# Variants of an antibody Fv against a nuclear transport factor 2 family protein

The target was a nuclear transport factor 2 family protein from Nitrospirota: MSATNLQQRLEDLLSHIRQGKVIEAMNEFYDTDTVMQDNANPPTKGLAANIEREKQFMNGVKEWKGFHVTATGIGDNTTFYESAMDFIATNGQPVHMEQTSVAKWKNSKIVHERFYYDTGKRAS

The starting binder was an antibody Fv: VH: QVQLVQSGAEVKKPGASVKVSCKGSGYFSTYANIHWVRQAPGQRLEWIGEIDPQYDETYYNQKFKGRVTLTVDISASTAYMELSSLRSEDTAVYYCARSLNFPFTIEGLDVWGQGTLVTVSS VL: DVVMTQSPLSLPVTPGEPASISCRSSQSLVLSNGKNGLNWYLQKPGQSPQLLIYGASNRASGVPDRFSGSGSGTDFTLKISRVEAEDVGVYYCMQDLAISLTFGQGTKVEIK

In silico complex, binder last:
Amino acid sequence: MSATNLQQRLEDLLSHIRQGKVIEAMNEFYDTDTVMQDNANPPTKGLAANIEREKQFMNGVKEWKGFHVTATGIGDNTTFYESAMDFIATNGQPVHMEQTSVAKWKNSKIVHERFYYDTGKRAS
Amino acid sequence: QVQLVQSGAEVKKPGASVKVSCKGSGYFSTYANIHWVRQAPGQRLEWIGEIDPQYDETYYNQKFKGRVTLTVDISASTAYMELSSLRSEDTAVYYCARSLNFPFTIEGLDVWGQGTLVTVSS
Amino acid sequence: DVVMTQSPLSLPVTPGEPASISCRSSQSLVLSNGKNGLNWYLQKPGQSPQLLIYGASNRASGVPDRFSGSGSGTDFTLKISRVEAEDVGVYYCMQDLAISLTFGQGTKVEIK
């Protein structure tokens, strides 16, 4: 996949996310057998399972505030982006999440994506 | 609206086990932890443990470690608490409760089940 | 374990009067982000507990503005500016800084 084609796929993906079309984006840009992983946690295998996980995330959101991409990068069949997302959780708390995505592409579809972010959990 | 509905009251003999269920109304999410809290008659609330269903990670109050097992069936939106080797002092109302598991949040227990009375008597 | 100590343990009130409940922890509840891992719950008679205050000072959704929380570190206060009959029950503070969550003894608020 050319770097120009990969850049365009990334831009289209991010445009869907910015518009709140997250489930639509998952169906268009992700392979049926895609694997998604947060940090060092066990990965979730398969597009259907990952869509269900995303719907559960969305059920915790009372009010969406925004999605900002702060940097992008292209490698060999690999895309990188840094983003910030802001929302009000169903318990009324404002949430600000900053994360980096590293996605590997095959046949113009994401086959593996890993998100890196600080959980804010207490250090033991 | 998220609701947690627990299984009915149980009467057990010392030495037995009990398994209490906690069903969410379709929002039993990978971004929510399920906690278990009990209250013996006239006593304060006592935290038993929590489970993060996203990663199948459990955290136990050391007082109960070895006797309690927390599990989740995500497809059924149901959490379970199993307490073994029951004693009379385990007689209590057992609650499940939810906390949202978003980064940098203070995760109060914002939704509670109705409670399940477990009575341990000979 | 982090020990949570409430006072008073019993608080008879007249409707319309203010009420104040103290909670002290055996160690600081300040998180690395400067927030406090301190929450308040009300358990009304015959009911499950309900969240009132999270992060020491933030009202949970649907909680009336007559409830307020304050404090930082080891000393925290829940105030009810004017007690109503529906406010009777047992109030608990809880810390969620440590892996094991712990509650205070409870403060029973009742109409005298």

Binder residues carry the prefix H: (heavy chain) or L: (light chain), and target residues carry none. Numbering runs sequentially along each chain and follows no antibody convention. All structures and outcomes here are predictions, with no experimental measurements behind them.

## The site

The site combined a helix bearing Arg53, Gln56 and Phe57, strands bearing Phe87, Gln93 and Met97, and loops around Asn41, Asn91 and the C-terminal stretch from Tyr117 onward. In the starting design, CDR-H1 lay along the helix, CDR-H2 reached Asn41 and Pro42, and CDR-H3 spanned helix, strands and C-terminal stretch. Each round applied mutations to the incumbent, the best design so far, and was judged against it.

## Round 1: L:Y54H

The framework residue L:Tyr54 rested against Gln93. The model suggested that L:Y54H did not appreciably affect recognition of the target, and the incumbent stayed. Histidine kept the Gln93 contact, so another flat ring could apparently serve here.

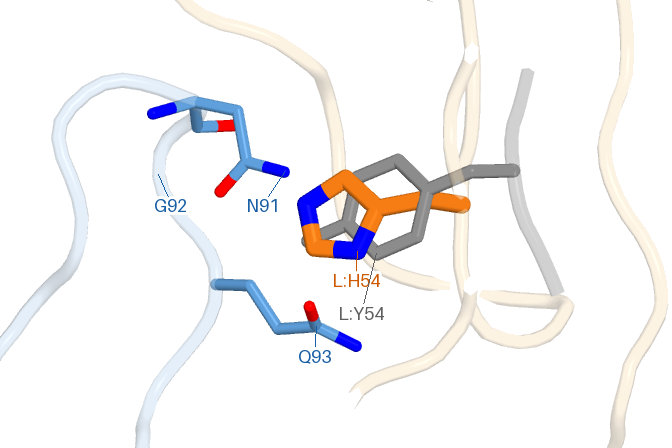
L:Y54H beside target Asn91, Gly92 and Gln93, with the old side chain gray, the new one orange and target residues blue. Here and below, any dashes link polar atoms that lie close in one sampled model; only those that persist from model to model count as bonds in the text.

## Round 2: H:P103F

In CDR-H3, H:Pro103 touched Met97, Tyr117 and Thr119. Carrying H:P103F, the binder was greatly improved in predicted binding and became the incumbent.

Phenylalanine kept Met97 and Tyr117, left Thr119, and reached Phe57 and Met85. Its large ring probably filled a hydrophobic patch that proline only partly covered. CDR-H1 also gained contacts on the helix, while hydrogen bonds from H:Arg98 to Thr90 and from H:Phe104 to Thr119 were lost.

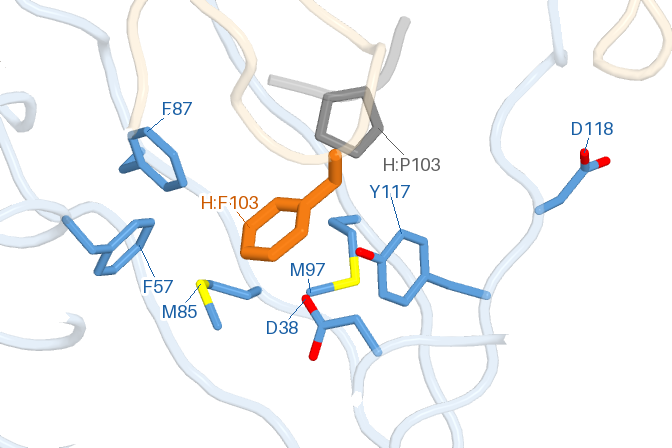
H:P103F among target Phe57, Met85, Phe87, Met97 and Tyr117.

## Round 3: H:Y55N

H:Tyr55 of CDR-H2 lay against Asn41 and Pro42 and hydrogen-bonded to Arg53. Given H:Y55N, the binder was expected to bind the target worse, so tyrosine was retained.

Asparagine held only Pro42. It was probably too short to bridge loop and helix, and a new hydrogen bond from H:Tyr31 to Arg53 did not compensate.

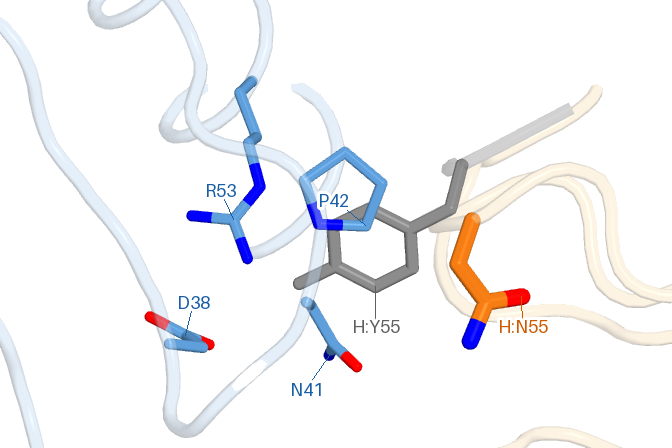
H:Y55N with target Asp38, Asn41, Pro42 and Arg53.

## Round 4: L:I99V

In CDR-L3, L:Ile99 contacted Ala123 and Ser124 and paired with Ala123 backbone to backbone. With L:I99V installed, the design was modelled as a roughly equivalent binder, and the incumbent stood.

Valine only grazed Ser124, and the salt bridge from H:Glu50 to Arg122 disappeared. That these losses mattered so little suggested that the target's extreme C terminus was a weak anchor.

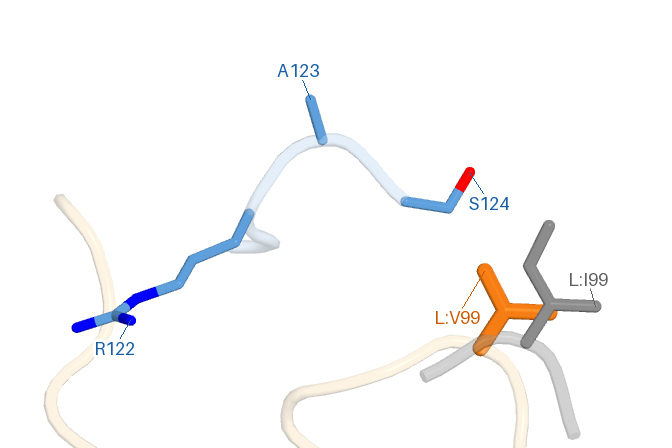
L:I99V near target Arg122, Ala123 and Ser124.

## Round 5: H:Y27Q + L:Y54N + L:I99W

H:Tyr27 of CDR-H1 hydrogen-bonded to the Gln56 backbone and covered Asn59 and Gly60. L:Tyr54 met Gln93, and L:Ile99 met Ala123 and Ser124. Introducing the three mutations sharply decreased predicted affinity, and none was kept.

H:Gln27 merely brushed Gln56, and L:Trp99 made only slight contact with Arg122 and Ala123. L:Asn54 still touched Gln93 and bonded to the Asn91 backbone, but CDR-H3 lost hydrogen bonds to both residues. Removing the tyrosine rings was a plausible cause, although the mutations could not be judged separately.

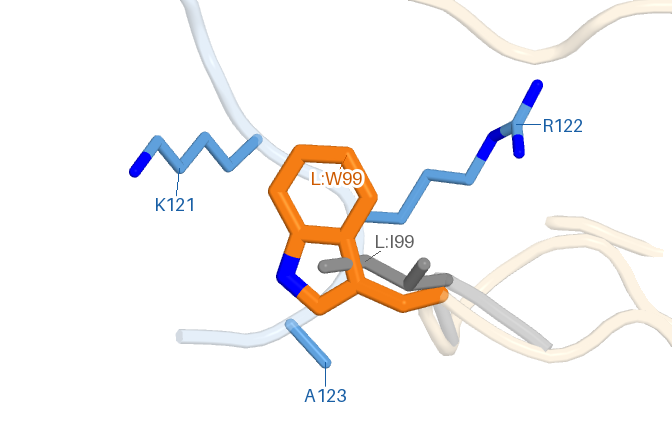
L:I99W near target Lys121, Arg122 and Ala123, with the old binder laid onto the new pose.

## Round 6: H:F28L + H:F104W + L:S32Y

H:Phe28 of CDR-H1 skimmed Gln56, H:Phe104 of CDR-H3 leaned on Thr119, and L:Ser32 of CDR-L1 hydrogen-bonded to Asp118. Here the combination lowered computed binding and was set aside.

H:Leu28 had no stable contact, H:Trp104 touched Thr119 and Lys121, and L:Tyr32 exchanged the Asp118 bond for contact with Thr119 and Gly120. Added bulk along this loop may have been a poor substitute for that bond, but no single mutation could be blamed.

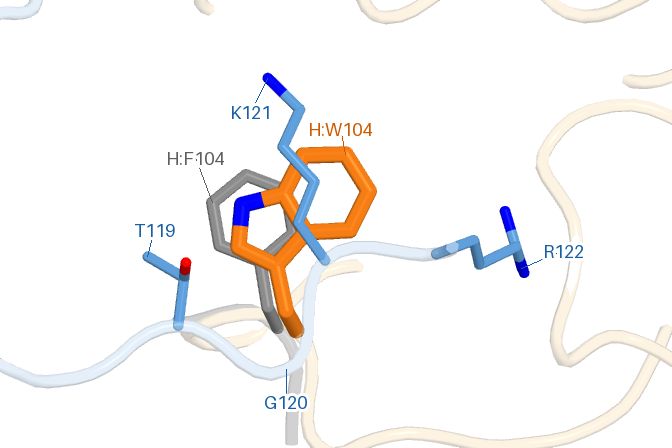
H:F104W alongside target Thr119, Gly120, Lys121 and Arg122.

## Round 7: L:Y54E

L:Tyr54 still lay against Gln93. The model suggested that L:Y54E severely hindered recognition, and the incumbent remained.

Glutamate scarcely reached Gln93. The L:Arg59 backbone gained a hydrogen bond to that residue, but the H:Glu107 backbone lost its own, and bonds to Arg53 and Ala123 also vanished. Since histidine had been tolerated, the position seemed to favor a ring over a flexible, charged side chain.

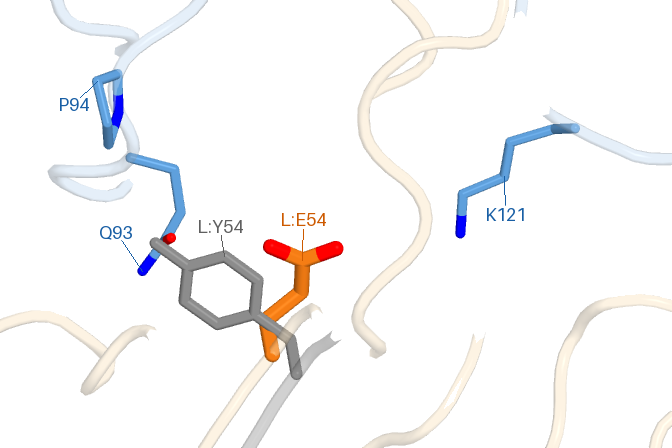
L:Y54E with target Gln93, Pro94 and Lys121.

## Round 8: H:T30I

H:Thr30 of CDR-H1 made only glancing contact with Gln56. Carrying H:T30I, the binder was improved in modelled binding and replaced the incumbent.

Isoleucine settled against Arg53 and Gln56, its backbone hydrogen-bonded to Gln56, and H:Gln54 also came against Arg53. The larger nonpolar side chain probably suited the aliphatic stems of these polar helix residues.

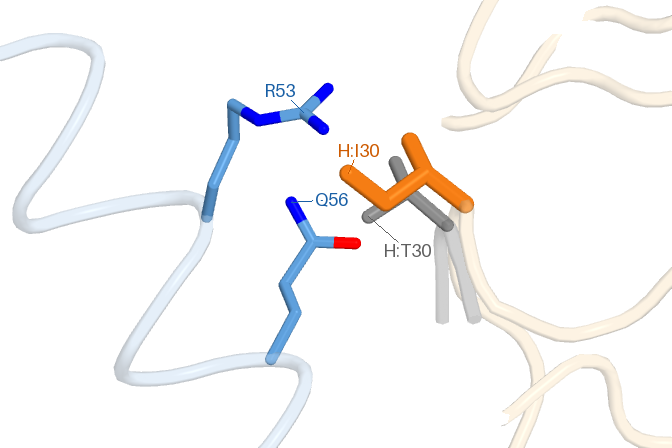
H:T30I beside target Arg53 and Gln56.

## Round 9: H:F103P

H:Phe103 contacted Phe57, Met85, Met97 and Tyr117. Given H:F103P, which restored the starting residue, the binder was expected to bind far worse, and phenylalanine stayed.

Proline regained Thr119 but gave up Phe57 and Met85, and new contacts by its CDR-H3 neighbors did not make up the difference. This mirrored round 2 and supported the inference that the hydrophobic patch needed filling.

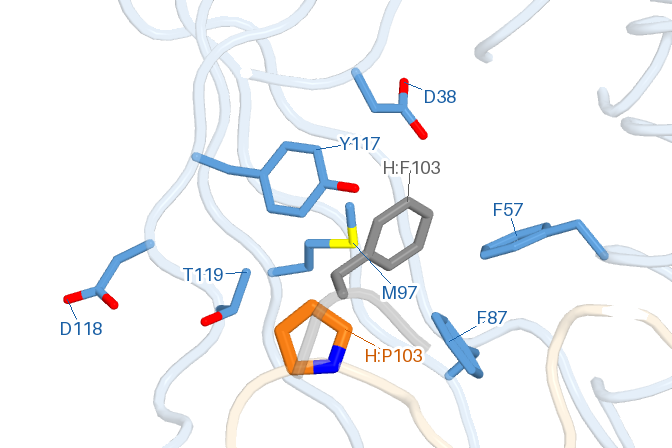
H:F103P among target Phe57, Phe87, Met97, Tyr117 and Thr119.

## Round 10: H:F104G + H:E107G + L:L97W

H:Phe104 touched Thr119, H:Glu107 bonded to Gln93 through its backbone, and L:Leu97 of CDR-L3 grazed Lys121 and Arg122. With all three mutations installed, the design was predicted to be a superior binder and became the incumbent.

H:Gly104 had little contact with Thr119, H:Gly107 preserved the backbone bond, and L:Trp97 lay against Arg122. H:Ile106 withdrew from Gln93 and Val95. An indole is a good partner for arginine, and the glycines may have relaxed CDR-H3, but the gain could be credited only to the set.

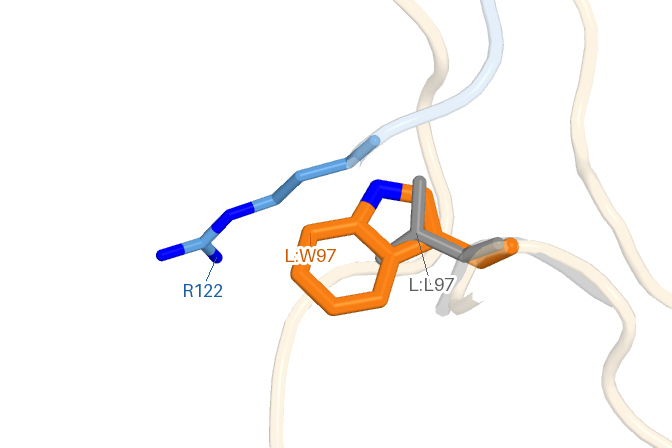
L:L97W next to target Arg122.

## Round 11: H:L100H

H:Leu100 of CDR-H3 rested on Asn91. Introducing H:L100H decreased computed affinity, so leucine was kept.

Histidine touched Ala89 and Asn91 and hydrogen-bonded to the latter, while H:Tyr27 lost its bond to the Gln56 backbone. The richer local contacts did not explain the decline, though the cost of partly burying a polar ring might have contributed.

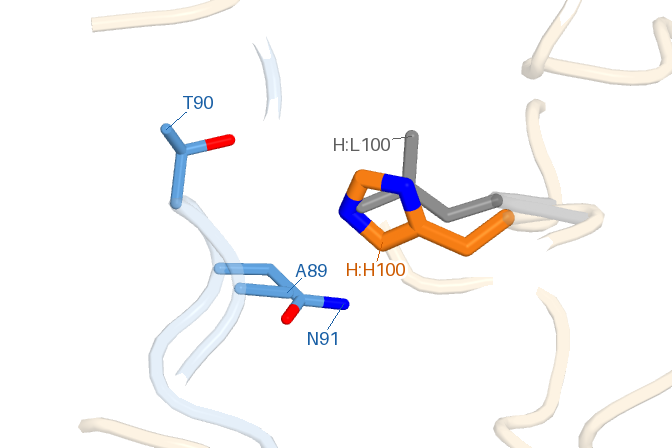
H:L100H with target Ala89, Thr90 and Asn91.

## Round 12: H:R98Q + L:Y54H + L:W97R

H:Arg98 of CDR-H3 brushed Asn91, L:Tyr54 met Gln93, and L:Trp97 covered Arg122. Here the three mutations lowered predicted binding steeply, and the incumbent held.

H:Gln98 made no lasting contact, L:His54 touched and hydrogen-bonded to Gln93, and L:Arg97 left Arg122 for a backbone pairing with Ala123. Bonds from H:Tyr27 to Gln56 and from L:Ser32 to Asp118 were lost. Because L:Y54H alone had been neutral in an earlier background, suspicion fell on the other two mutations, one of which brought a positive charge near Arg122.

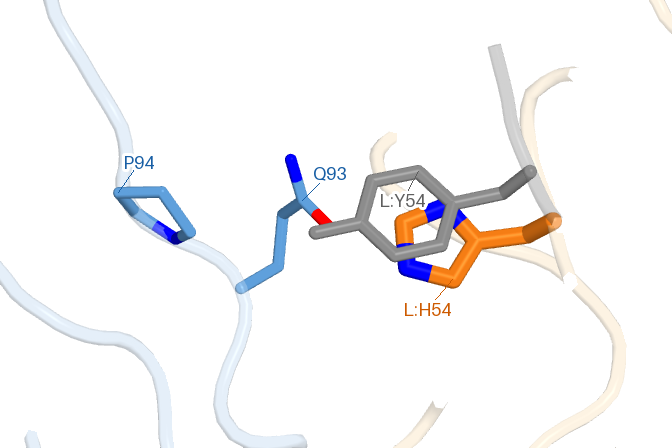
L:Y54H beside target Gln93 and Pro94.

## Round 13: L:S100P

L:Ser100 of CDR-L3 had no persistent contact with the target. The model suggested that L:S100P left recognition about the same, and it was not carried forward. Proline likewise stayed clear of the target. L:Asp96 gained a salt bridge to Arg122 and L:Leu101 came against that residue, without evident benefit.

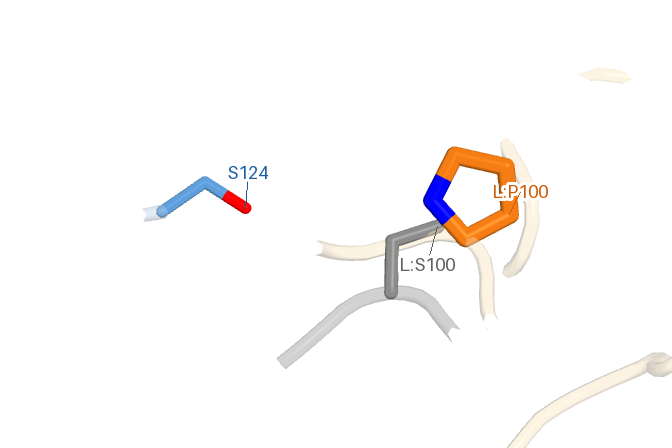
L:S100P with target Ser124.

## Round 14: H:D56G + H:L100G + L:I99E

H:Asp56 of CDR-H2 had no regular target partner, H:Leu100 touched Asn91, and L:Ile99 touched Ser124. Carrying these mutations, the binder was greatly impaired in predicted binding, and the incumbent was retained.

H:Gly56 remained uninvolved, H:Gly100 bonded to Asn91 through its backbone, and L:Glu99 kept Ser124. Elsewhere, H:Ser29 lost contact with Gln56, H:Ile30 lost its bond to Gln56, and H:Tyr55 lost its bond to Asn41. The glycines may have loosened the heavy-chain loops, and a cost for removing leucine would agree with round 11, but the effects were not separable.

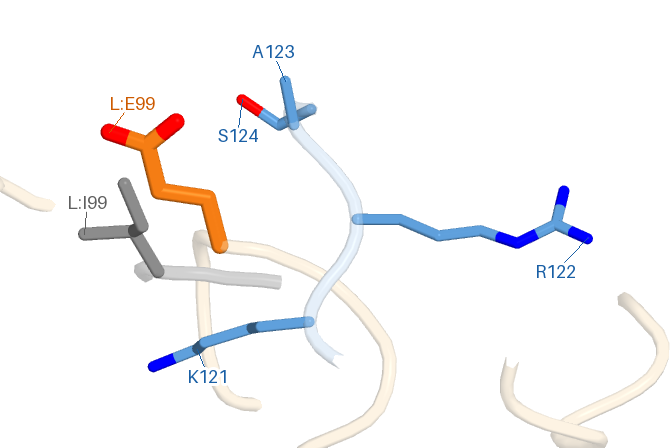
L:I99E near target Lys121, Arg122, Ala123 and Ser124.

## The highest-ranked design

The best design carried H:T30I + H:P103F + H:F104G + H:E107G + L:L97W: VH: QVQLVQSGAEVKKPGASVKVSCKGSGYFSIYANIHWVRQAPGQRLEWIGEIDPQYDETYYNQKFKGRVTLTVDISASTAYMELSSLRSEDTAVYYCARSLNFFGTIGGLDVWGQGTLVTVSS VL: DVVMTQSPLSLPVTPGEPASISCRSSQSLVLSNGKNGLNWYLQKPGQSPQLLIYGASNRASGVPDRFSGSGSGTDFTLKISRVEAEDVGVYYCMQDWAISLTFGQGTKVEIK

It was predicted to bind far better than the starting design, and its interface was modelled with confidence.

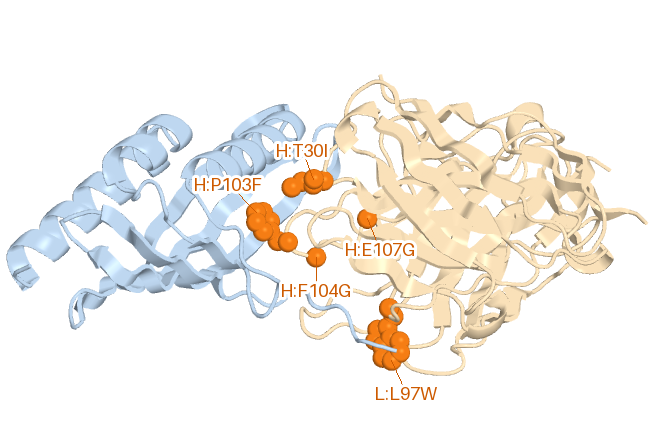
The whole final complex, with the target pale blue, the binder pale orange and side chains that differ from the start shown as orange spheres.

## What the target wanted from a binder

Above all, the predictions favored a large hydrophobic ring at H:103, where phenylalanine finally touched Phe57, Met85, Phe87, Met97 and Tyr117. The neighboring H:Phe102 shared this surface but was never varied. They also favored isoleucine at H:30 against Arg53 and Gln56, tyrosine at H:55 over Asn41 and Pro42, leucine at H:100 beside Asn91, and tyrosine or histidine at L:54 against Gln93.

Support for H:Tyr27, L:Ser32, L:Trp97 and the glycines at H:104 and H:107 was less direct, coming only from combined mutations. Valine at L:99 and proline at L:100 made little difference.

The predictions disfavored proline at H:103, glutamate at L:54, a short polar side chain at H:55 and histidine at H:100. An added hydrogen bond or salt bridge did not reliably help, whereas both single mutations that improved computed binding extended nonpolar packing against the target's helix, with H:Phe103 also reaching further across the strands.